User: A tryptophan sits among methionines and arginines at the binding site of this Pseudomonas protein, an antitoxin Xre/MbcA/ParS-like toxin-binding domain-containing protein.

The target, possibly a single domain, is: MISENRATYCVPHDPARPLLLLFGDNLKPPINDAFELHSLMEKGFPSERVIAFVQSCSEFRDHQVFSRIIGLSDRTLQRRIKNPEPLTAEQTNGAWRLASVLSRAEEVLGERKRALNWMTTPAMGLEGRVPLELLTTQMGFELVEDFLTRMDYGVYS

The starting 63-residue minibinder is: SVKEIIKKYFKKLRKAIKEYKKNGYDPKIFKLIIDFADILLFFFKENYNEDDFKELEKLLKEL

Predicted structure:
């Protein structure tokens, strides 16, 4: 019998949602293609926007997000608060991963606060690991993204 | 609404359990079952309903 193979239907990854978390209304002109996003990330995200974003998420307070995920030591963080400048490409990648995961978790769980709580709580679908703590590496980010992507899947044979 | 999201994941969970048994207990489908159960349990933390929790328990016992 030929199984009805419901092709994995992934909602297209929309870069506008993570950018909205990071920049709000301040990103002009809007970025709507991947090469423009690449160029922005190569130049580096404005430190003040990333700092404001992370600080707006009080649920992250005990998880050392600036040092472990963004790659800003306490000293460098204070310097960037005093004298804002673009982050490095590596730090920008960390910020992008964080915003991407939060954005997708919001879609899955229906609201920001629930998504933030999920990110800071051990997840059974991630072998009891805290999703936020997996974002310290690219592989860990991919594990979290794969979990969230599977929530959009229908069951297939 | 939260109730509609919960209903959606219960539907996905029921379908995944059915396909799991139909397809020889495929580990890939089992992982989906765990993922859907995990999301439902997370919703129950703020939206506890005894009937929903009993339904989840019932479905997992069918494995």
């Amino acid at each position: 019998m030929i199984s009805e193979n419901r092709a994995t239907y992934c909602v297209p990854h929309d870069p506008a949602r993570p950018l909205l978390l990071l920049f709000g209304d301040n990103l002009k002109p809007p970025i709507n293609d991947a090469f423009e996003l690449h160029s922005l990330m190569e130049k580096g995200f404005p430190s003040e926007r990333v700092i404001a974003f992370v600080q707006s998420c009080s649920e992250f307070r005990d998880h050392q997000v600036f040092s472990r995920i963004i790659g800003l030591s306490d000293r460098t963080l204070q310097r960037r608060i005093k004298n804002p400048e673009p982050l490095t490409a590596e730090q920008t990648n960390g910020a992008w991963r964080l915003a991407s995961v939060l954005s997708r978790a919001e879609e899955v769980l229906g609201e920001r606060k629930r998504a933030l709580n999920w990110m800071t709580t051990p997840a059974m679908g991630l072998e009891g690991r805290v999703p936020l703590e997996l974002l310290t590496t690219q592989m860990g980010f991919e594990l979290v993204e794969d979990f969230l992507t599977r929530m959009d899947y229908g069951v297939y044979s | 609404s939260v109730k509609e999201i919960i209903k959606k994941y219960f539907k996905k969970l029921r379908k995944a359990i059915k396909e799991y048994k139909k397809n020889g207990y495929d580990p890939k489908i089992f992982k989906l079952i765990i993922d859907f159960a995990d999301i439902l349990l997370f919703f129950f933390k703020e939206n506890y309903n005894e009937d929903d929790f009993k339904e989840l328990e019932k479905l997992l016992k069918e494995l």

How do they meet?

Advisor: The structures and binding effects here all come from computation, with nothing measured. The binder's second helix lays F42 against that tryptophan, W118, and I39 against the target's L109, F147 and M151. Its first helix reaches M151 and V155. Mutations always refer to the binder.

User: What does K15L do?

Advisor: Predicted binding is essentially unchanged. In the first helix, K15 rests against the target's V155, while leucine finds no lasting partner, so that contact seems dispensable.

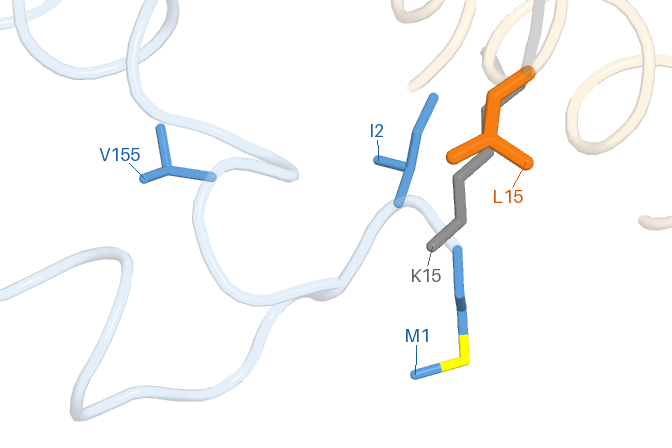
K15L near target M1, I2 and V155, with the old side chain gray, the new one orange and target residues blue. These views use one predicted model apiece and draw its polar contacts as dashes; only those that persist from model to model count as bonds in the text.

User: And K15Y with D38Q?

Advisor: Predicted affinity is lower. D38, in the second helix, hydrogen-bonds to the target's backbone at M124 and G125. The mutant cannot be placed reliably, so neither losing that charge nor enlarging residue 15 can be singled out.

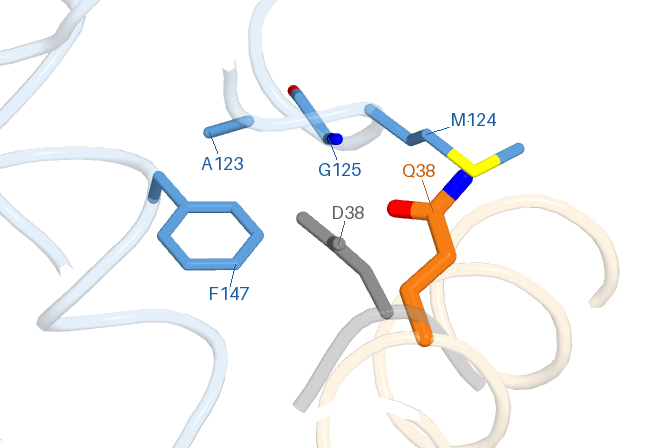
D38Q with target A123, M124, G125 and F147.

User: What about F43Y?

Advisor: It reduces predicted binding. F43, in the second helix, lies against the target's L109 and R114. The mutant's position is uncertain, but an added hydroxyl may be hard to accommodate beside the leucine.

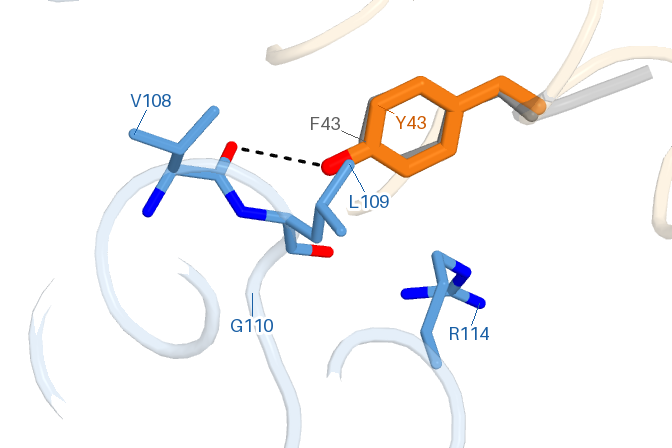
F43Y with target V108, L109, G110 and R114.

User: Suppose F43E comes with E46S?

Advisor: This mutant has lower predicted affinity and no dependable arrangement. It replaces a nonpolar ring with a charge, and removes E46, which hydrogen-bonds to the target's N117 but sits near the like-charged E111. Either change could matter.

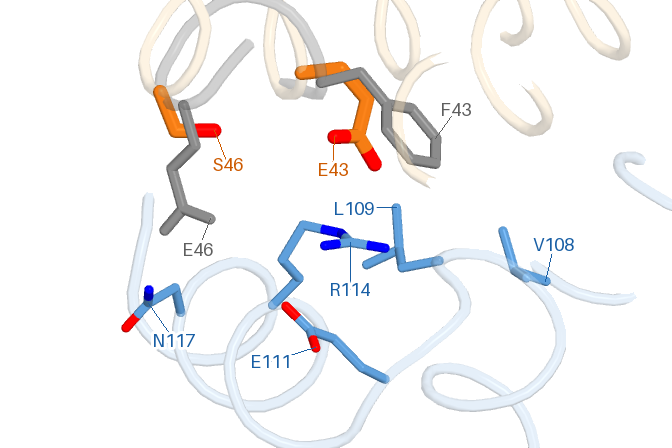
F43E and E46S with target V108, L109, E111, R114 and N117.

User: How does D38E fare?

Advisor: Predicted binding stays about level. The longer acid keeps the hydrogen bonds to the target's M124 and G125 backbone and also touches A123, with no evident gain.

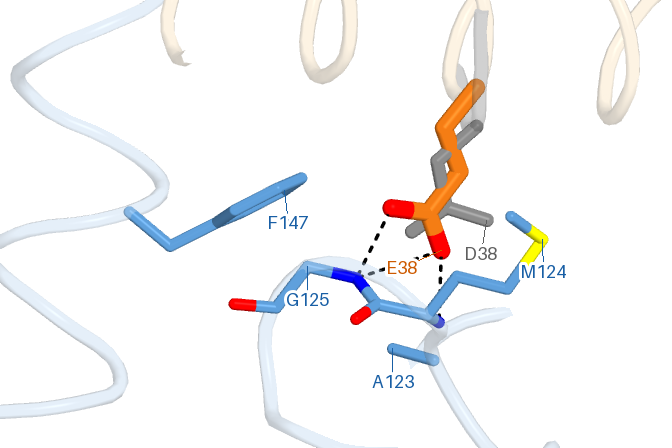
D38E with target A123, M124, G125 and F147.

User: What happens with K31E?

Advisor: Predicted affinity hardly moves. K31, in the second helix, hydrogen-bonds to the target's G125 backbone but lies near the positive R150. Glutamate makes no persistent contact, so losing the bond and relieving the repulsion may cancel.

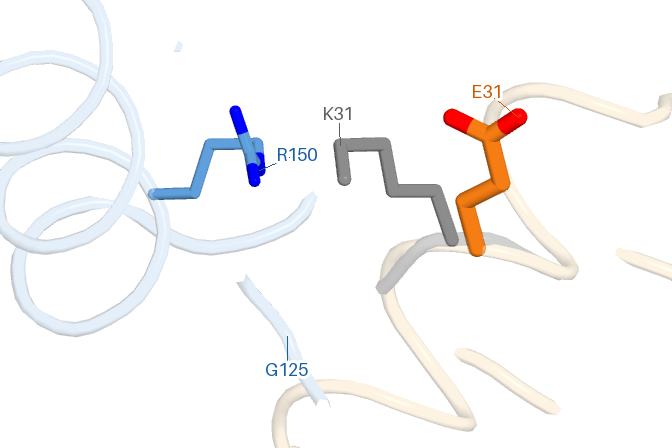
K31E with target G125 and R150.

User: And K15R?

Advisor: Predicted binding is again about unchanged. Arginine keeps the charge but, like leucine, lets go of the target's V155. The running best is still the starting design.

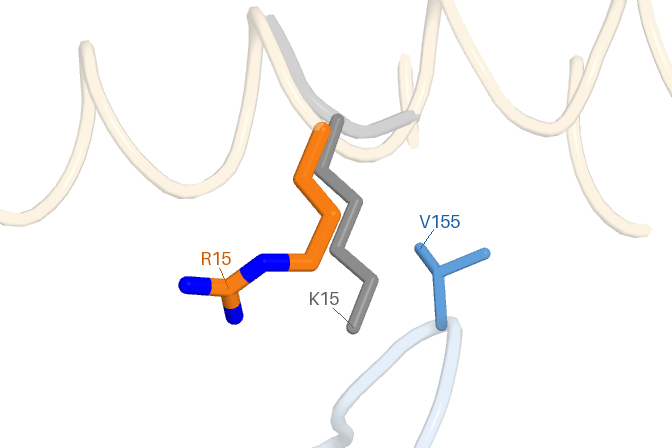
K15R with target V155.

User: What if K31P joins F43Y?

Advisor: Predicted affinity is much lower, and the complex is poorly defined. The drop exceeds that of F43Y alone, plausibly because proline disrupts the second helix and cannot make lysine's bond to the target's G125.

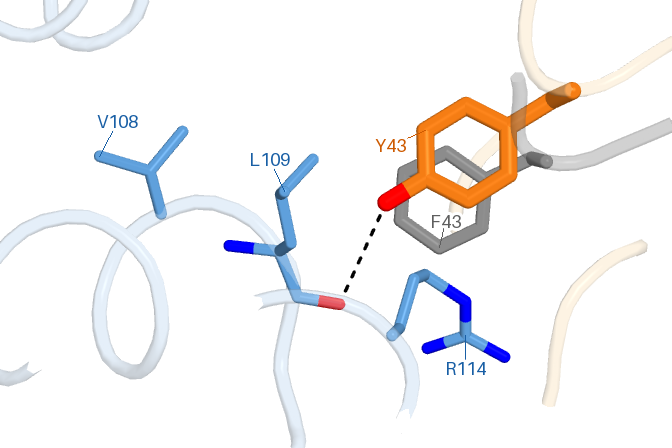
F43Y with target V108, L109 and R114.

User: What about D35Q with F42Y?

Advisor: Together they reduce predicted binding. D35 forms a salt bridge with the target's R150, and F42 nestles among L109, R114, N117 and W118. The mutations remove that charge and add a hydroxyl to the ring, but no trustworthy structure separates their effects.

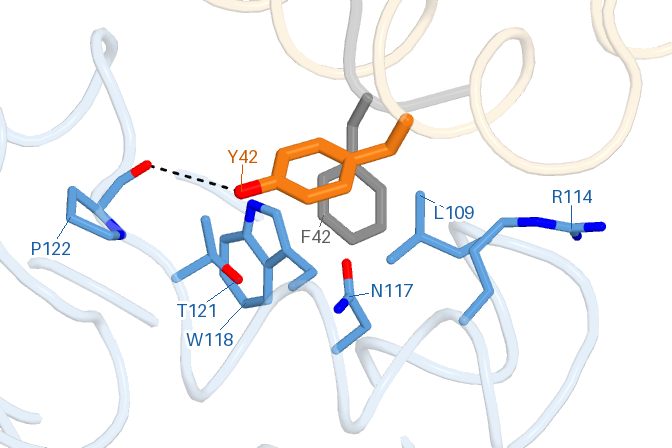
F42Y with target L109, R114, N117, W118, T121 and P122.

User: And D35A?

Advisor: Predicted binding is improved, making this the running best. Alanine sits against the target's F147 and R150, giving up the salt bridge and the M151 contact. The binder's L32 gains target Y153, while K31 loses its bond to G125. Perhaps fitting a charged group beside F147 costs more than the salt bridge repays.

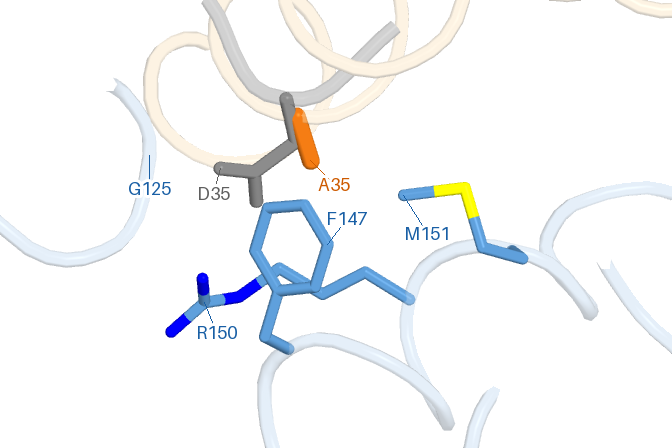
D35A with target G125, F147, R150 and M151.

User: On that background, what do Y9H and D26N do?

Advisor: They lower predicted affinity. Y9, in the first helix, hydrogen-bonds to the target's V108 backbone and leans on M151, whereas the shorter histidine only grazes both. The binder's A16 gains contact with target Y153, but K12 loses its bond there. Loop residue 26 stays clear of the target in both forms, so Y9H is the likelier cause, though it is not isolated.

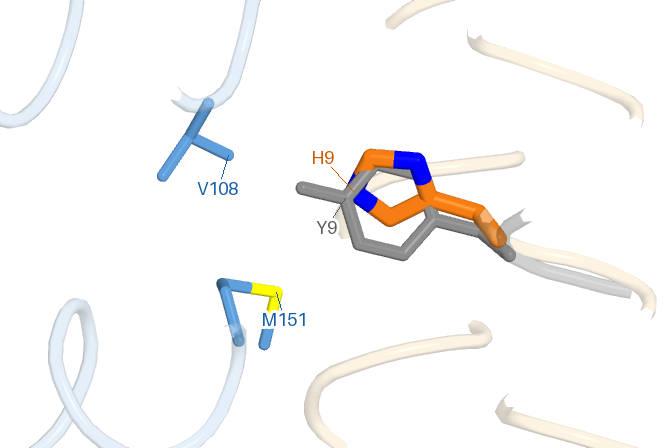
Y9H with target V108 and M151.

User: How about A16V with D38S?

Advisor: Predicted binding is greatly improved, and this becomes the running best. In the first helix, valine settles against the target's Y153, which alanine only brushes, and the binder's E19 gains a hydrogen bond to it. Serine keeps aspartate's contacts with M124 and F147 and its bond to G125, though not the bond to M124. Fuller packing and less charge beside nonpolar residues may both help.

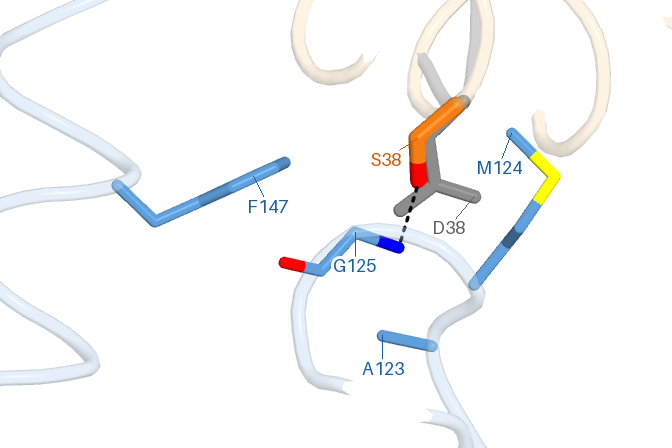
D38S with target A123, M124, G125 and F147.

User: What follows from L32W with I39N?

Advisor: Predicted affinity falls sharply, leaving no reliable placement. L32 touches the target's I2, R150 and Y153, and I39 sits among V108, L109, F147 and M151. Tryptophan could crowd the first spot, and asparagine could be too polar for the second.

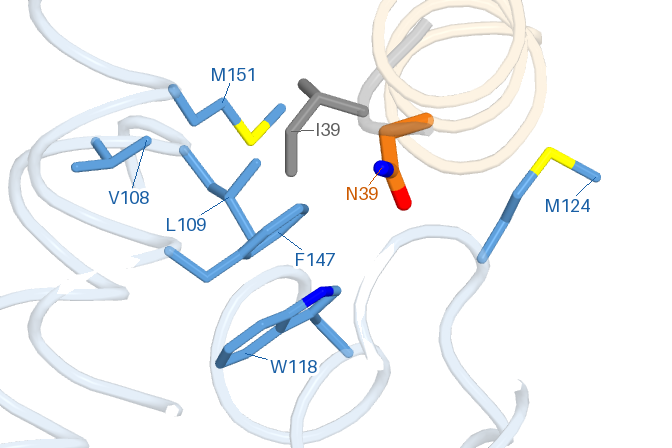
I39N with target V108, L109, W118, M124, F147 and M151.

User: And A35T?

Advisor: Predicted binding is reduced. Threonine adds contact with the target's M151 and a hydrogen bond to R150, and the binder's Y9 gains a bond to the M151 backbone. However, Y9 loses its bond to V108, E19 its bond to Y153, and F42 its contact with L109. The branched side chain may shift the binder's seating.

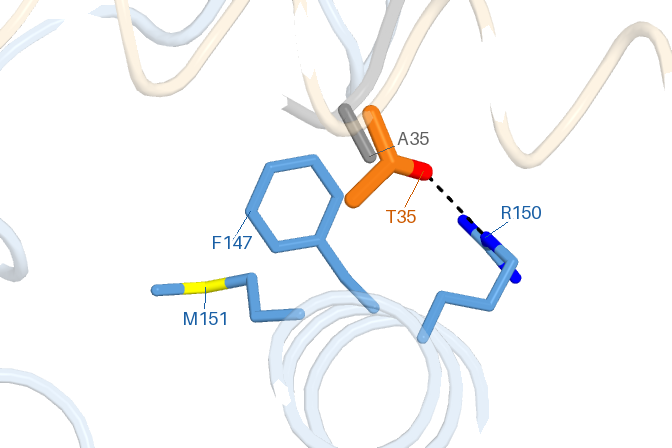
A35T with target F147, R150 and M151.

User: What does F36R do?

Advisor: It gives lower predicted affinity. F36, in the second helix, covers the target's M151 and Y153. Arginine keeps M151 and bonds to the R150 backbone but leaves Y153, and the binder's K12, E19 and S38 lose hydrogen bonds. This spot seems to suit a nonpolar ring better than a charge.

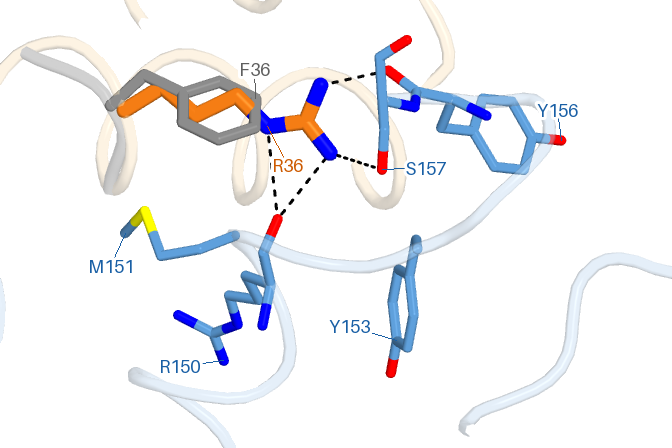
F36R with target R150, M151, Y153, Y156 and S157.

User: What about V2I with L32I?

Advisor: Predicted affinity is higher, so the running best takes both. Early in the first helix, isoleucine rests on the target's R114, which valine scarcely reaches. The binder's I32 keeps R150 and Y153 but releases the target's I2. Its Y9 gains packing against V108 and I39 against W118, while K12 and E19 lose bonds to M151 and Y153. Closer nonpolar packing may explain the gain, but neither mutation is isolated.

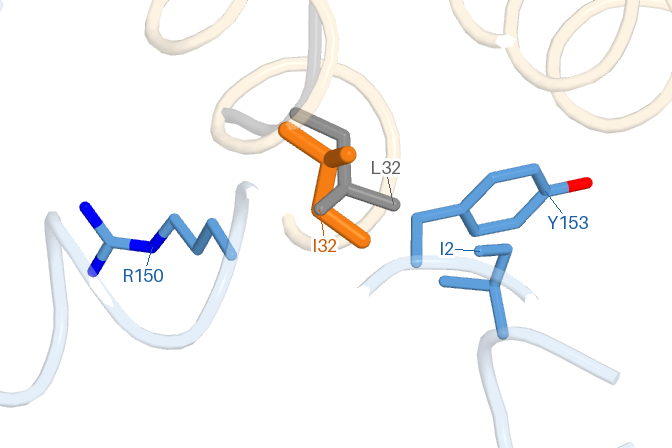
L32I with target I2, R150 and Y153.

User: And then I2L?

Advisor: Predicted binding is effectively unchanged. Leucine only skims the target's R114, suggesting that isoleucine's firmer contact contributes little.

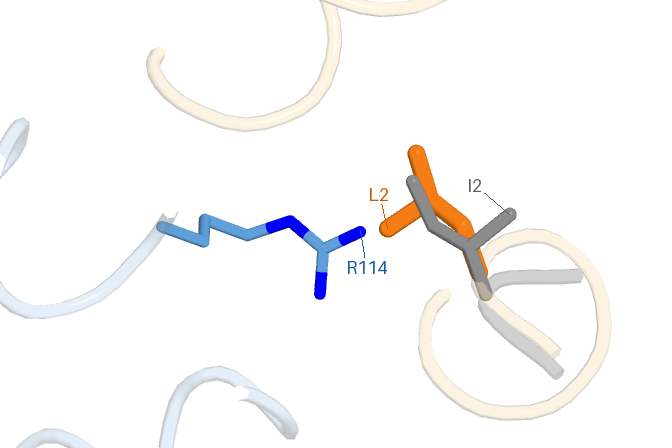
I2L with target R114.

User: How do I29L and A35I fare together?

Advisor: Predicted binding is strongly reduced. In the second helix, L29 newly reaches the target's Y153 and I35 adds M151, while E19 regains its bond to Y153. But the binder's I2 leaves R114 and Y9 leaves V108. The resemblance to A35T suggests crowding at position 35, although I29L may contribute.

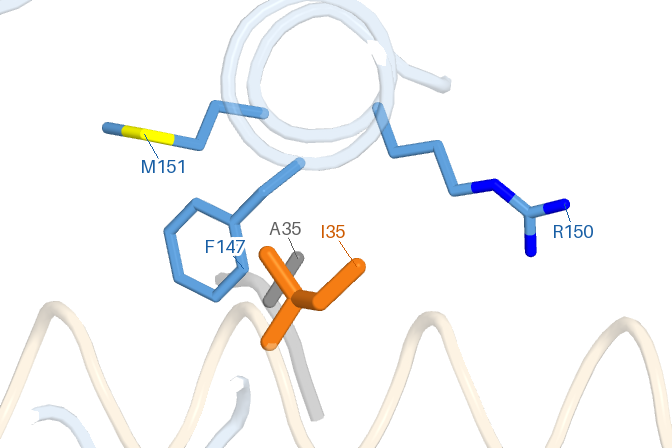
A35I with target F147, R150 and M151.

User: And I39Y with F43Y?

Advisor: Predicted affinity is far lower, with no convincing complex. Tyrosine may be too large for the space I39 fills among the target's V108, L109, W118, F147 and M151, and F43Y is already unfavorable alone on the starting design.

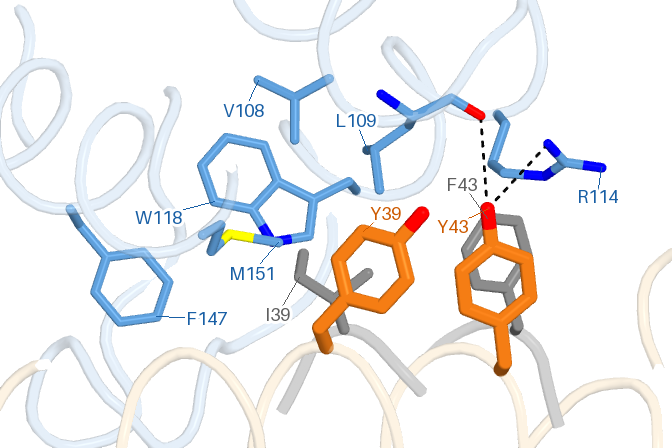
I39Y and F43Y with target V108, L109, R114, W118, F147 and M151.

User: Which design is best overall?

Advisor: The one carrying V2I, A16V, L32I, D35A and D38S. Its predicted binding is greatly improved over the start, and its interface is modelled with confidence.

Its sequence is: SIKEIIKKYFKKLRKVIKEYKKNGYDPKIFKIIIAFASILLFFFKENYNEDDFKELEKLLKEL

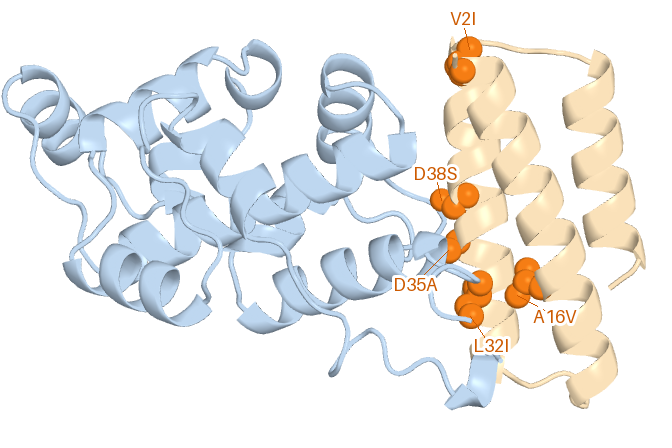
The final complex, with the target pale blue, the binder pale orange and side chains that differ from the start as orange spheres.

User: So what does this target want from a binder?

Advisor: The predictions favor a nonpolar face on the second helix: I39 and F42 against the target's L109 and W118, F43 against L109 and R114, and F36 against M151 and Y153. At binder position 35 they favor alanine, even over a salt bridge to R150. The binder's Y9 reaches the target's V108 backbone, and E46 pairs with R114.

Valine at binder position 16, against target Y153, and serine at 38, bonded to G125, are favored as a pair, as are isoleucines at 2 and 32. Position 15 tolerates leucine or arginine, and 31 tolerates glutamate.

The predictions disfavor threonine at 35, arginine at 36 and tyrosine at 43. On evidence from paired mutations, they also argue against proline at 31, isoleucine at 35, histidine at 9, and polar or bulky replacements at 39. New contacts seem to help only when the rest of the interface stays seated.